# Side-chain changes in a minibinder against an Arundinibacter roseus DUF3850 protein

A phenylalanine on a β-strand marks the site considered here, a hydrophobic patch bordered by loops and charged residues. The target is a DUF3850 domain-containing protein from Arundinibacter roseus, possibly one domain of it, and the binder is a helical protein of 68 residues. All structures and outcomes are computed predictions, untested by experiment.

Target sequence: MLVDVLLPWIDEGNSGKLRGPIKRHALKTDKGYFDRVWAGQKNFELRKNDRAFQVGDTLLLREYDPENSSYSGREILAGVDFIFSSLPGLQDGYCIMKIFIEKQYKVTPVEIEGRLTN

Starting binder: MTKEQKDFLIDILINIKKNGGPDLEEFKKVFLSKKNSKEIRKYSKEIFKELPKPDGVKKLVKIIKSMP

Backbone model:
């Protein structure tokens, strides 16, 4: 039944509670997904939560072309409004974050190389 | 779920339907993963079956709004 389909989507995780200092997370973002965020057509990030994302964090989305293994230089600073971290199907450490664009810009080729240092 | 969480989930579903393939495939990879239980995959399949239908979003929205 459709009701039974949605019942496992109970959010038990980090819903609106701060657990530590607000952080900025630099994220390699594949070109296709990045374009849609850039154009305002996508307002979420579906990612493995290996960084302990929390509401209020900032995501630095860096446009990446996996075919050419290169960054374009386009970047988005996105704020995190909500996190679903305990949904069924996400129990393998994935989360869905609602985001909003704070800034978007393109860095120069020299700046791209500077950002690629480990 | 809070009203804000329900609204966000609804917005995600609208976004996936509006923009189509890439977002839908992204969600399928995670939600239909073999790492998920059989029950969870069954639930996910029903969502992805209903969402493309003309009234799929309305049906899912009605269910979400009725959740505690």
């Amino acid at each position: 039944m459709l009701v039974d389909v949605l019942l496992p989507w109970i959010d038990e995780g980090n819903s609106g509670k701060l657990r530590g200092p607000i952080k900025r997370h630099a994220l390699k973002t594949d070109k296709g997904y990045f374009d849609r965020v850039w154009a305002g057509q996508k307002n979420f990030e579906l990612r493995k939560n290996d960084r302990a994302f929390q509401v209020g964090d900032t995501l630095l989305l860096r446009e990446y072309d996996p075919e050419n293994s290169s960054y374009s230089g386009r970047e988005i600073l996105a704020g995190v409004d909500f996190i679903f971290s305990s949904l069924p199907g996400l129990q393998d450490g994935y989360c869905i974050m609602k985001i909003f664009i704070e800034k978007q810009y393109k860095v120069t080729p020299v700046e791209i190389e500077g950002r690629l240092t480990n | 779920m809070t009203k804000e969480q329900k609204d966000f989930l609804i917005d995600i579903l609208i976004n996936i339907k509006k923009n189509g393939g890439p977002d839908l495939e992204e969600f399928k990879k995670v939600f239909l993963s073999k790492k998920n239980s059989k029950e969870i995959r069954k639930y996910s399949k029903e969502i992805f079956k209903e969402l493309p239908k003309p009234d799929g979003v309305k049906k899912l929205v009605k269910i979400i709004k009725s959740m505690p």

That phenylalanine is target F44. Each step changes the binder and is compared with the reference, the best design up to that point.

## The hydrophobic patch

Step 1 makes the change F31H in helix 2, where the phenylalanine rests against target W9 and L90. The modelled variant is seemingly a weaker binder. It has no reliable pose, but the smaller, more polar imidazole probably suits these hydrophobic neighbors less well.

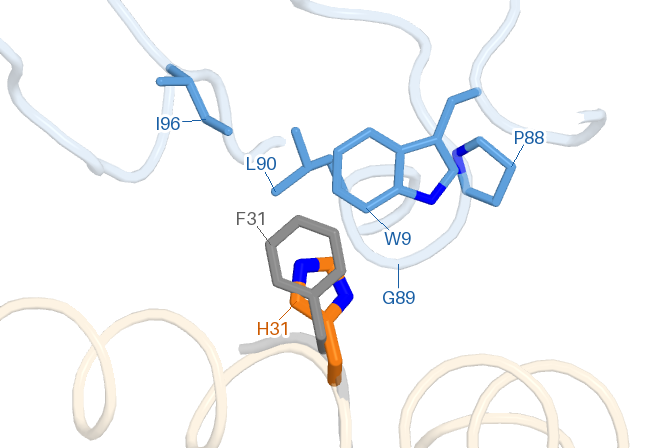
F31H near target W9, L90 and I96, with the old side chain gray, the new one orange and target residues blue. Here and below, any dashes link polar atoms that lie close in one sampled model; the text counts only contacts that most of the models share.

Step 2 combines E4A and I12W in helix 1. E4 lies against target F82, while I12 only grazes target I96. Predicted binding goes down. The variant's placement is uncertain, and crowding by tryptophan cannot be separated from the loss of glutamate.

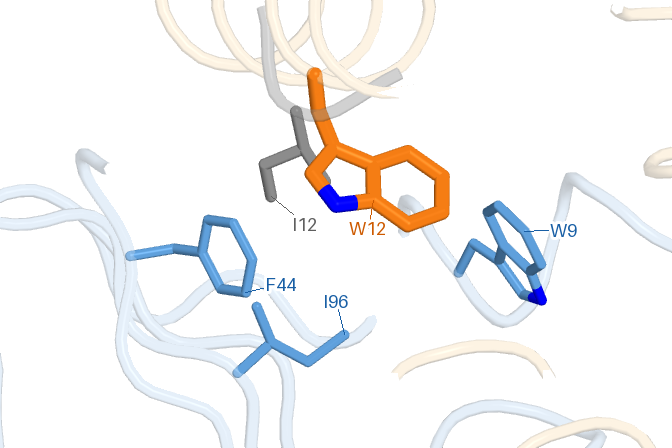
I12W with target W9, F44 and I96.

Step 3 pairs F27Y in helix 2 with I47L in helix 3. F27 meets target F44, L46 and I96, and I47 meets target V5 and L6. Against the reference, the computed hold is looser. No dependable pose emerges. Burying a hydroxyl among hydrophobic residues could be costly, though I47L may contribute.

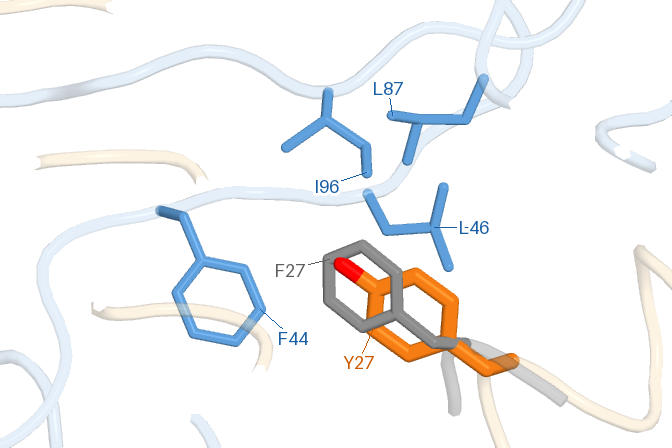
F27Y with target F44, L46, L87 and I96.

Step 4 introduces F8Q in helix 1, replacing a ring that contacts target F44, F82, F84, I96 and K98. The predicted outcome is an improvement, and this variant becomes the reference. Glutamine retains target F82 and F84 and hydrogen-bonds to K98. Binder D11 gains a salt bridge to that lysine, and binder I12 now reaches target F44 and F84, although helices 3 and 4 lose some contacts. Removing the ring may let helix 1 settle more favorably.

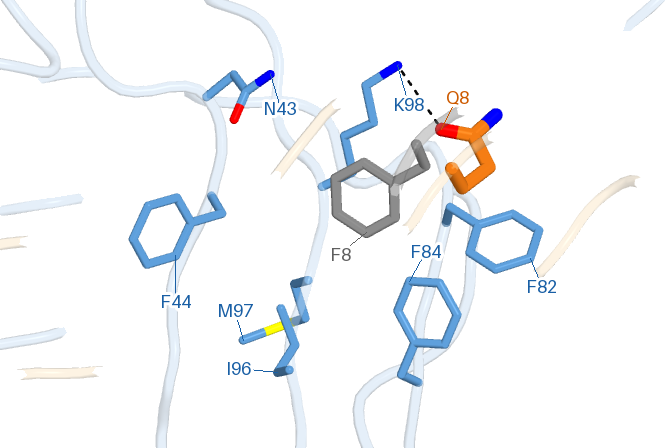
F8Q with target F44, F82, F84, I96 and K98.

## The Q41–N43 loop and the flanks of the patch

Step 5 tests N15S in helix 1. The asparagine hydrogen-bonds to the backbone of target Q41 and N43 and lies against K42 and N43. In the model, the variant is seemingly no different as a binder, so the reference stands. Serine still bonds to target Q41 and N43, suggesting that a small polar group suffices.

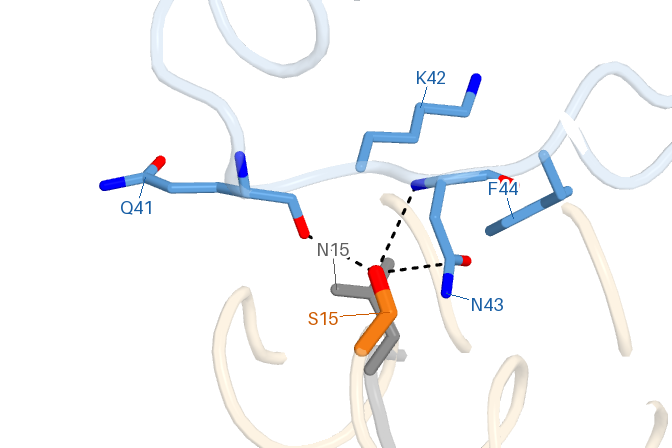
N15S with target Q41, K42, N43 and F44.

Step 6 joins L9I in helix 1 with F27D. L9 touches target F84, and F27 touches target F44 and I96. Predicted binding drops sharply. The complex cannot be modelled with confidence. A carboxylate on the hydrophobic patch is the likelier cause, but neither change is tested alone.

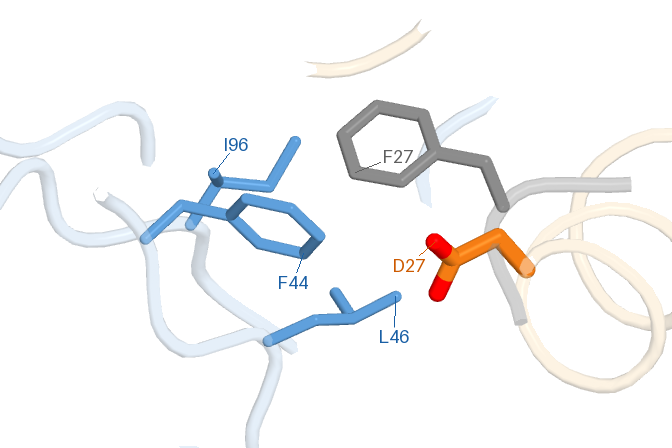
F27D with target F44, L46 and I96.

Step 7 makes D23E and F31A in helix 2. D23 forms a salt bridge with target R36 and contacts K42 and F44, while F31 covers target G89, L90 and I96. The modelled grip is looser than that of the reference, and the pose is unclear. Losing the ring would fit step 1, although the longer acid could also be responsible.

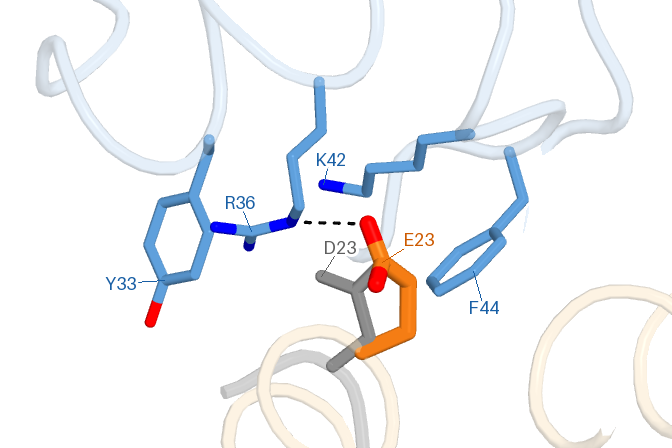
D23E with target Y33, R36, K42 and F44.

Step 8 brings Q5I and N15Y into helix 1. Q5 rests on target F82, and N15 bonds to the backbone of target Q41 and N43. The predicted result is a steep decline. With no trustworthy pose, it can only be suggested that tyrosine is too bulky where asparagine and serine fit, and Q5I may share the blame.

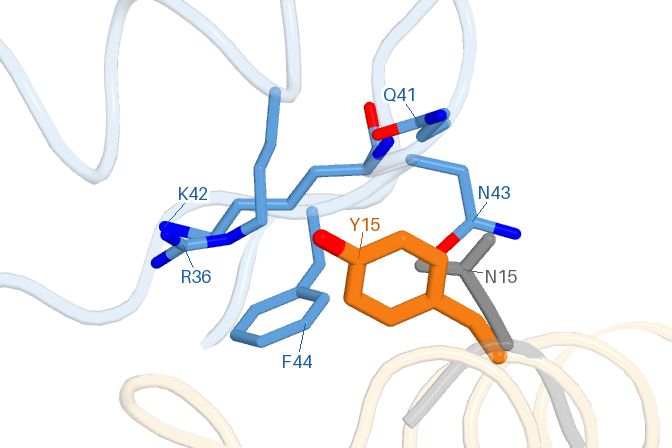
N15Y with target R36, Q41, K42 and N43.

## The G89–D92 loop and R36

Step 9 makes V30L in helix 2, where valine touches target L46, L90 and Q91. The modelled variant appears to bind about as well as the reference, which is retained. Leucine contacts only target L90, and the contacts do not explain why this costs nothing evident.

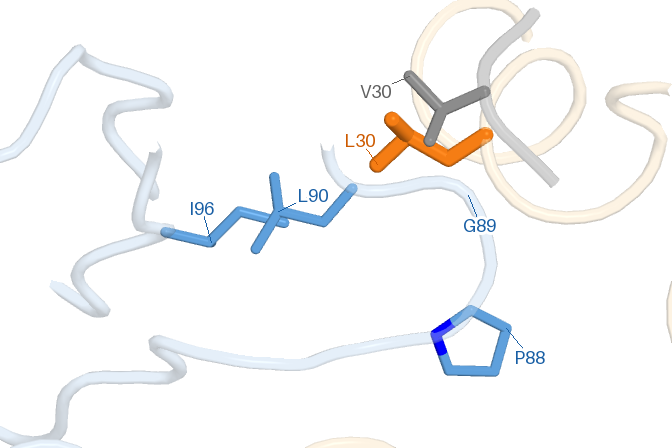
V30L with target P88, G89, L90 and I96.

Step 10 combines P22E in helix 2 with I40N in helix 3. P22 sits against target R36, and I40 against target P88. Computed binding goes up, and both changes are carried forward. E22 forms a salt bridge with target R36 and touches Y33, while N40 lies against target G89. Charge pairing and a polar side chain beside the loop are both plausible sources of the gain.

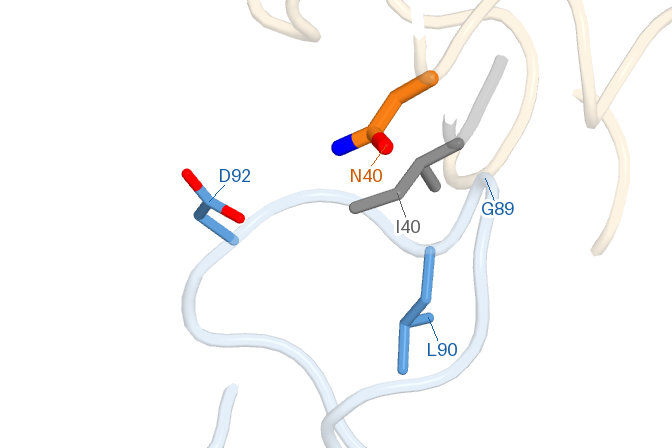
I40N with target G89, L90 and D92.

## The charged rim

Step 11 applies Q8K and N19D in helix 1. Q8 contacts target F82 and hydrogen-bonds to K98, and N19 bonds to the backbone of target Q41. The predicted hold is firmer, making this the reference. K8 lies along target F82, F84 and K98 and forms a salt bridge with D81, while D19 pairs with target R36. Either new ion pair could help.

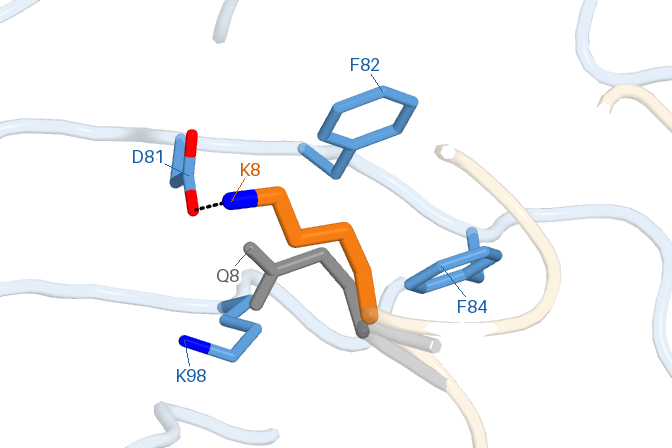
Q8K with target D81, F82, F84 and K98.

Step 12 makes K8Q, replacing the lysine that contacts target D81, F82, F84 and K98 while keeping binder D19. The computed outcome is a large decline, so lysine stays. Glutamine hydrogen-bonds to target K98 but has no link to D81, and binder D11 loses a backbone hydrogen bond to target N43 while gaining a salt bridge to K98. Lysine is favored over glutamine in this background, but the contacts hardly explain so large an effect from a residue that served well earlier.

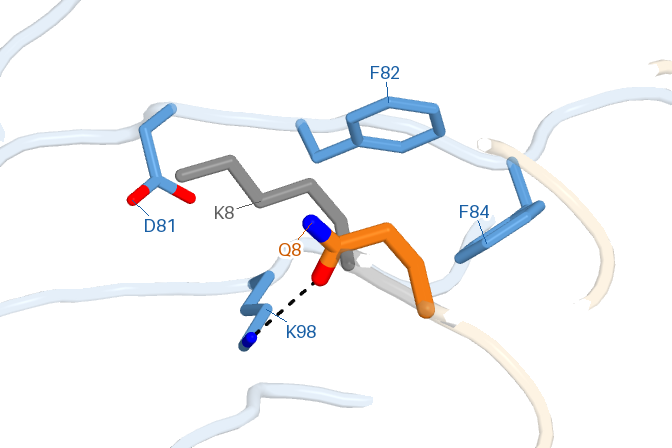
K8Q with target D81, F82, F84 and K98.

Step 13 introduces D23N, at an aspartate that pairs with target R36 and touches K42 and F44. The modelled variant is seemingly a stronger binder and becomes the reference. Asparagine keeps these neighbors and hydrogen-bonds to both target R36 and the Q41 backbone, while binder E26 gains a salt bridge to R36. An amide can donate a hydrogen bond, unlike a carboxylate, and may ease repulsion among binder D19, E22 and E26.

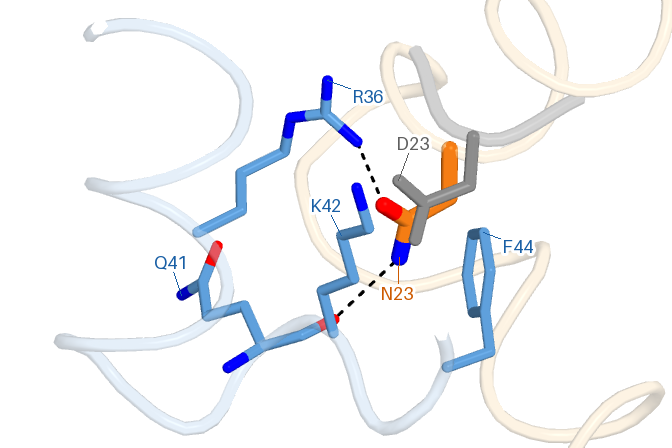
D23N with target R36, Q41, K42 and F44.

Step 14 pairs K8A with D11E in helix 1. K8 now contacts target F82 and forms its salt bridge with D81, while D11 touches target K98 and makes a backbone hydrogen bond to N43. Predicted binding rises, and both changes are kept. A8 fits against target F82, F84 and K98, and E11 keeps the backbone bond and adds a salt bridge to K98. The link to target D81 is thus dispensable here. Alanine's compactness, glutamate's reach or both may account for the gain.

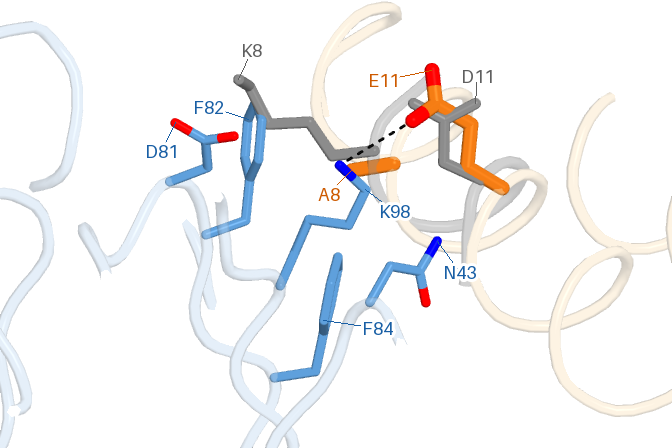
K8A and D11E with target N43, D81, F82, F84 and K98.

Step 15 makes E11S and D19E. E11 engages target N43 and K98, whereas D19 by now only brushes target R36 and Q41. The computed hold is neither firmer nor looser, and the reference is unchanged. S11 hydrogen-bonds to target N43 but gives up K98, and E19 rests on target Q41. Either the salt bridge matters little or the two changes offset each other.

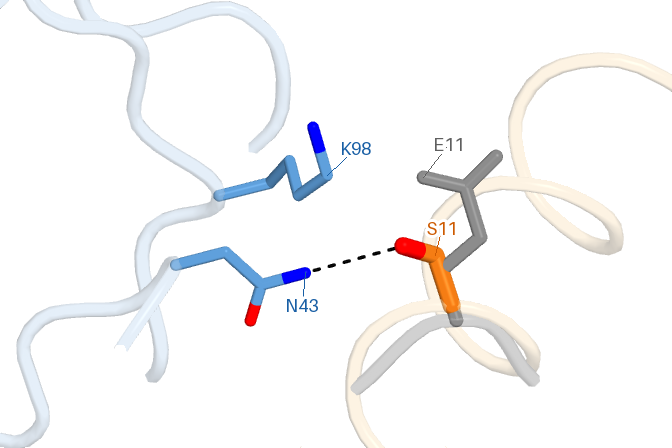
E11S with target N43 and K98.

## The P88–G89 backbone

Step 16 makes S44Y in helix 3, where serine hydrogen-bonds to the backbone of target G89. The predicted result is a marked decline, and serine is retained. Tyrosine contacts target V5, W9 and P88 and bonds to the P88 backbone, but binder L9, F27 and V30 lose interactions with target L87, L46 and Q91, respectively. The large ring probably shifts the binder off its seat.

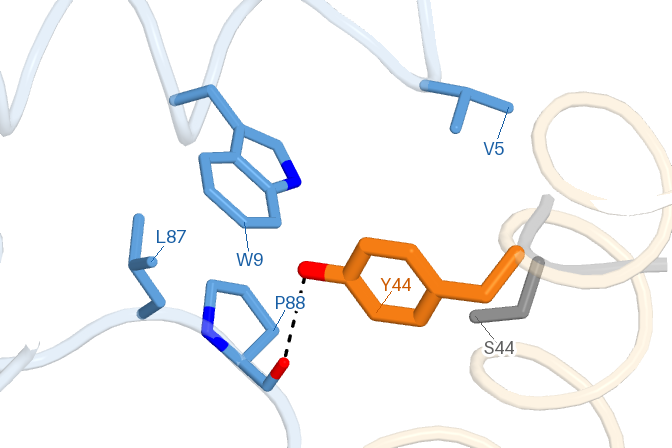
S44Y with target V5, W9, L87 and P88.

## The assembled interface

The best design is that of step 14, carrying F8A, D11E, N19D, P22E, D23N and I40N. It has a confidently modelled interface and is predicted to bind far better than the starting design.

Final binder: MTKEQKDALIEILINIKKDGGENLEEFKKVFLSKKNSKENRKYSKEIFKELPKPDGVKKLVKIIKSMP

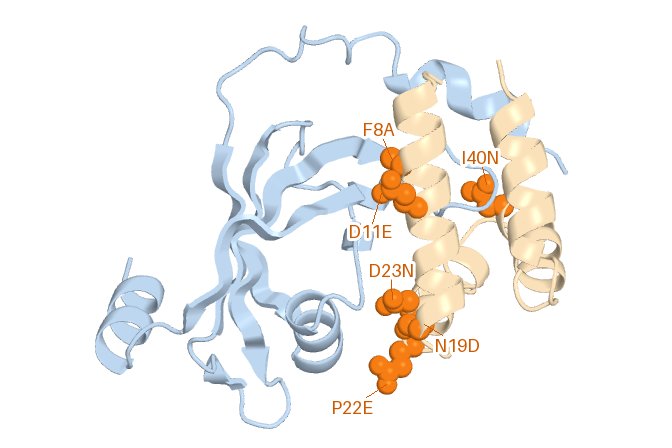
The final complex, with the target pale blue, the binder pale orange and side chains that differ from the start as orange spheres.

The predictions favor hydrophobic cover for target F44, L46, F84, L90 and I96, supplied by binder L9, I12, F27, V30 and F31. Phenylalanine is preferred at 27 and 31, though only F31H is tested alone, and position 30 accepts valine or leucine. Binder position 8 does well with alanine, alongside E11, and does not need an aromatic ring.

At the rim, the models favor acids at binder 22 and 26 facing target R36, with a neutral amide at 23. Compact polar side chains suit the target's loops: asparagine or serine at binder 15, asparagine at 40 and serine at 44. The predictions argue against polar or charged replacements for the two central phenylalanines, glutamine at 8 in the background of step 12, and a bulky aromatic at 44, with less direct evidence against such rings at 12 and 15.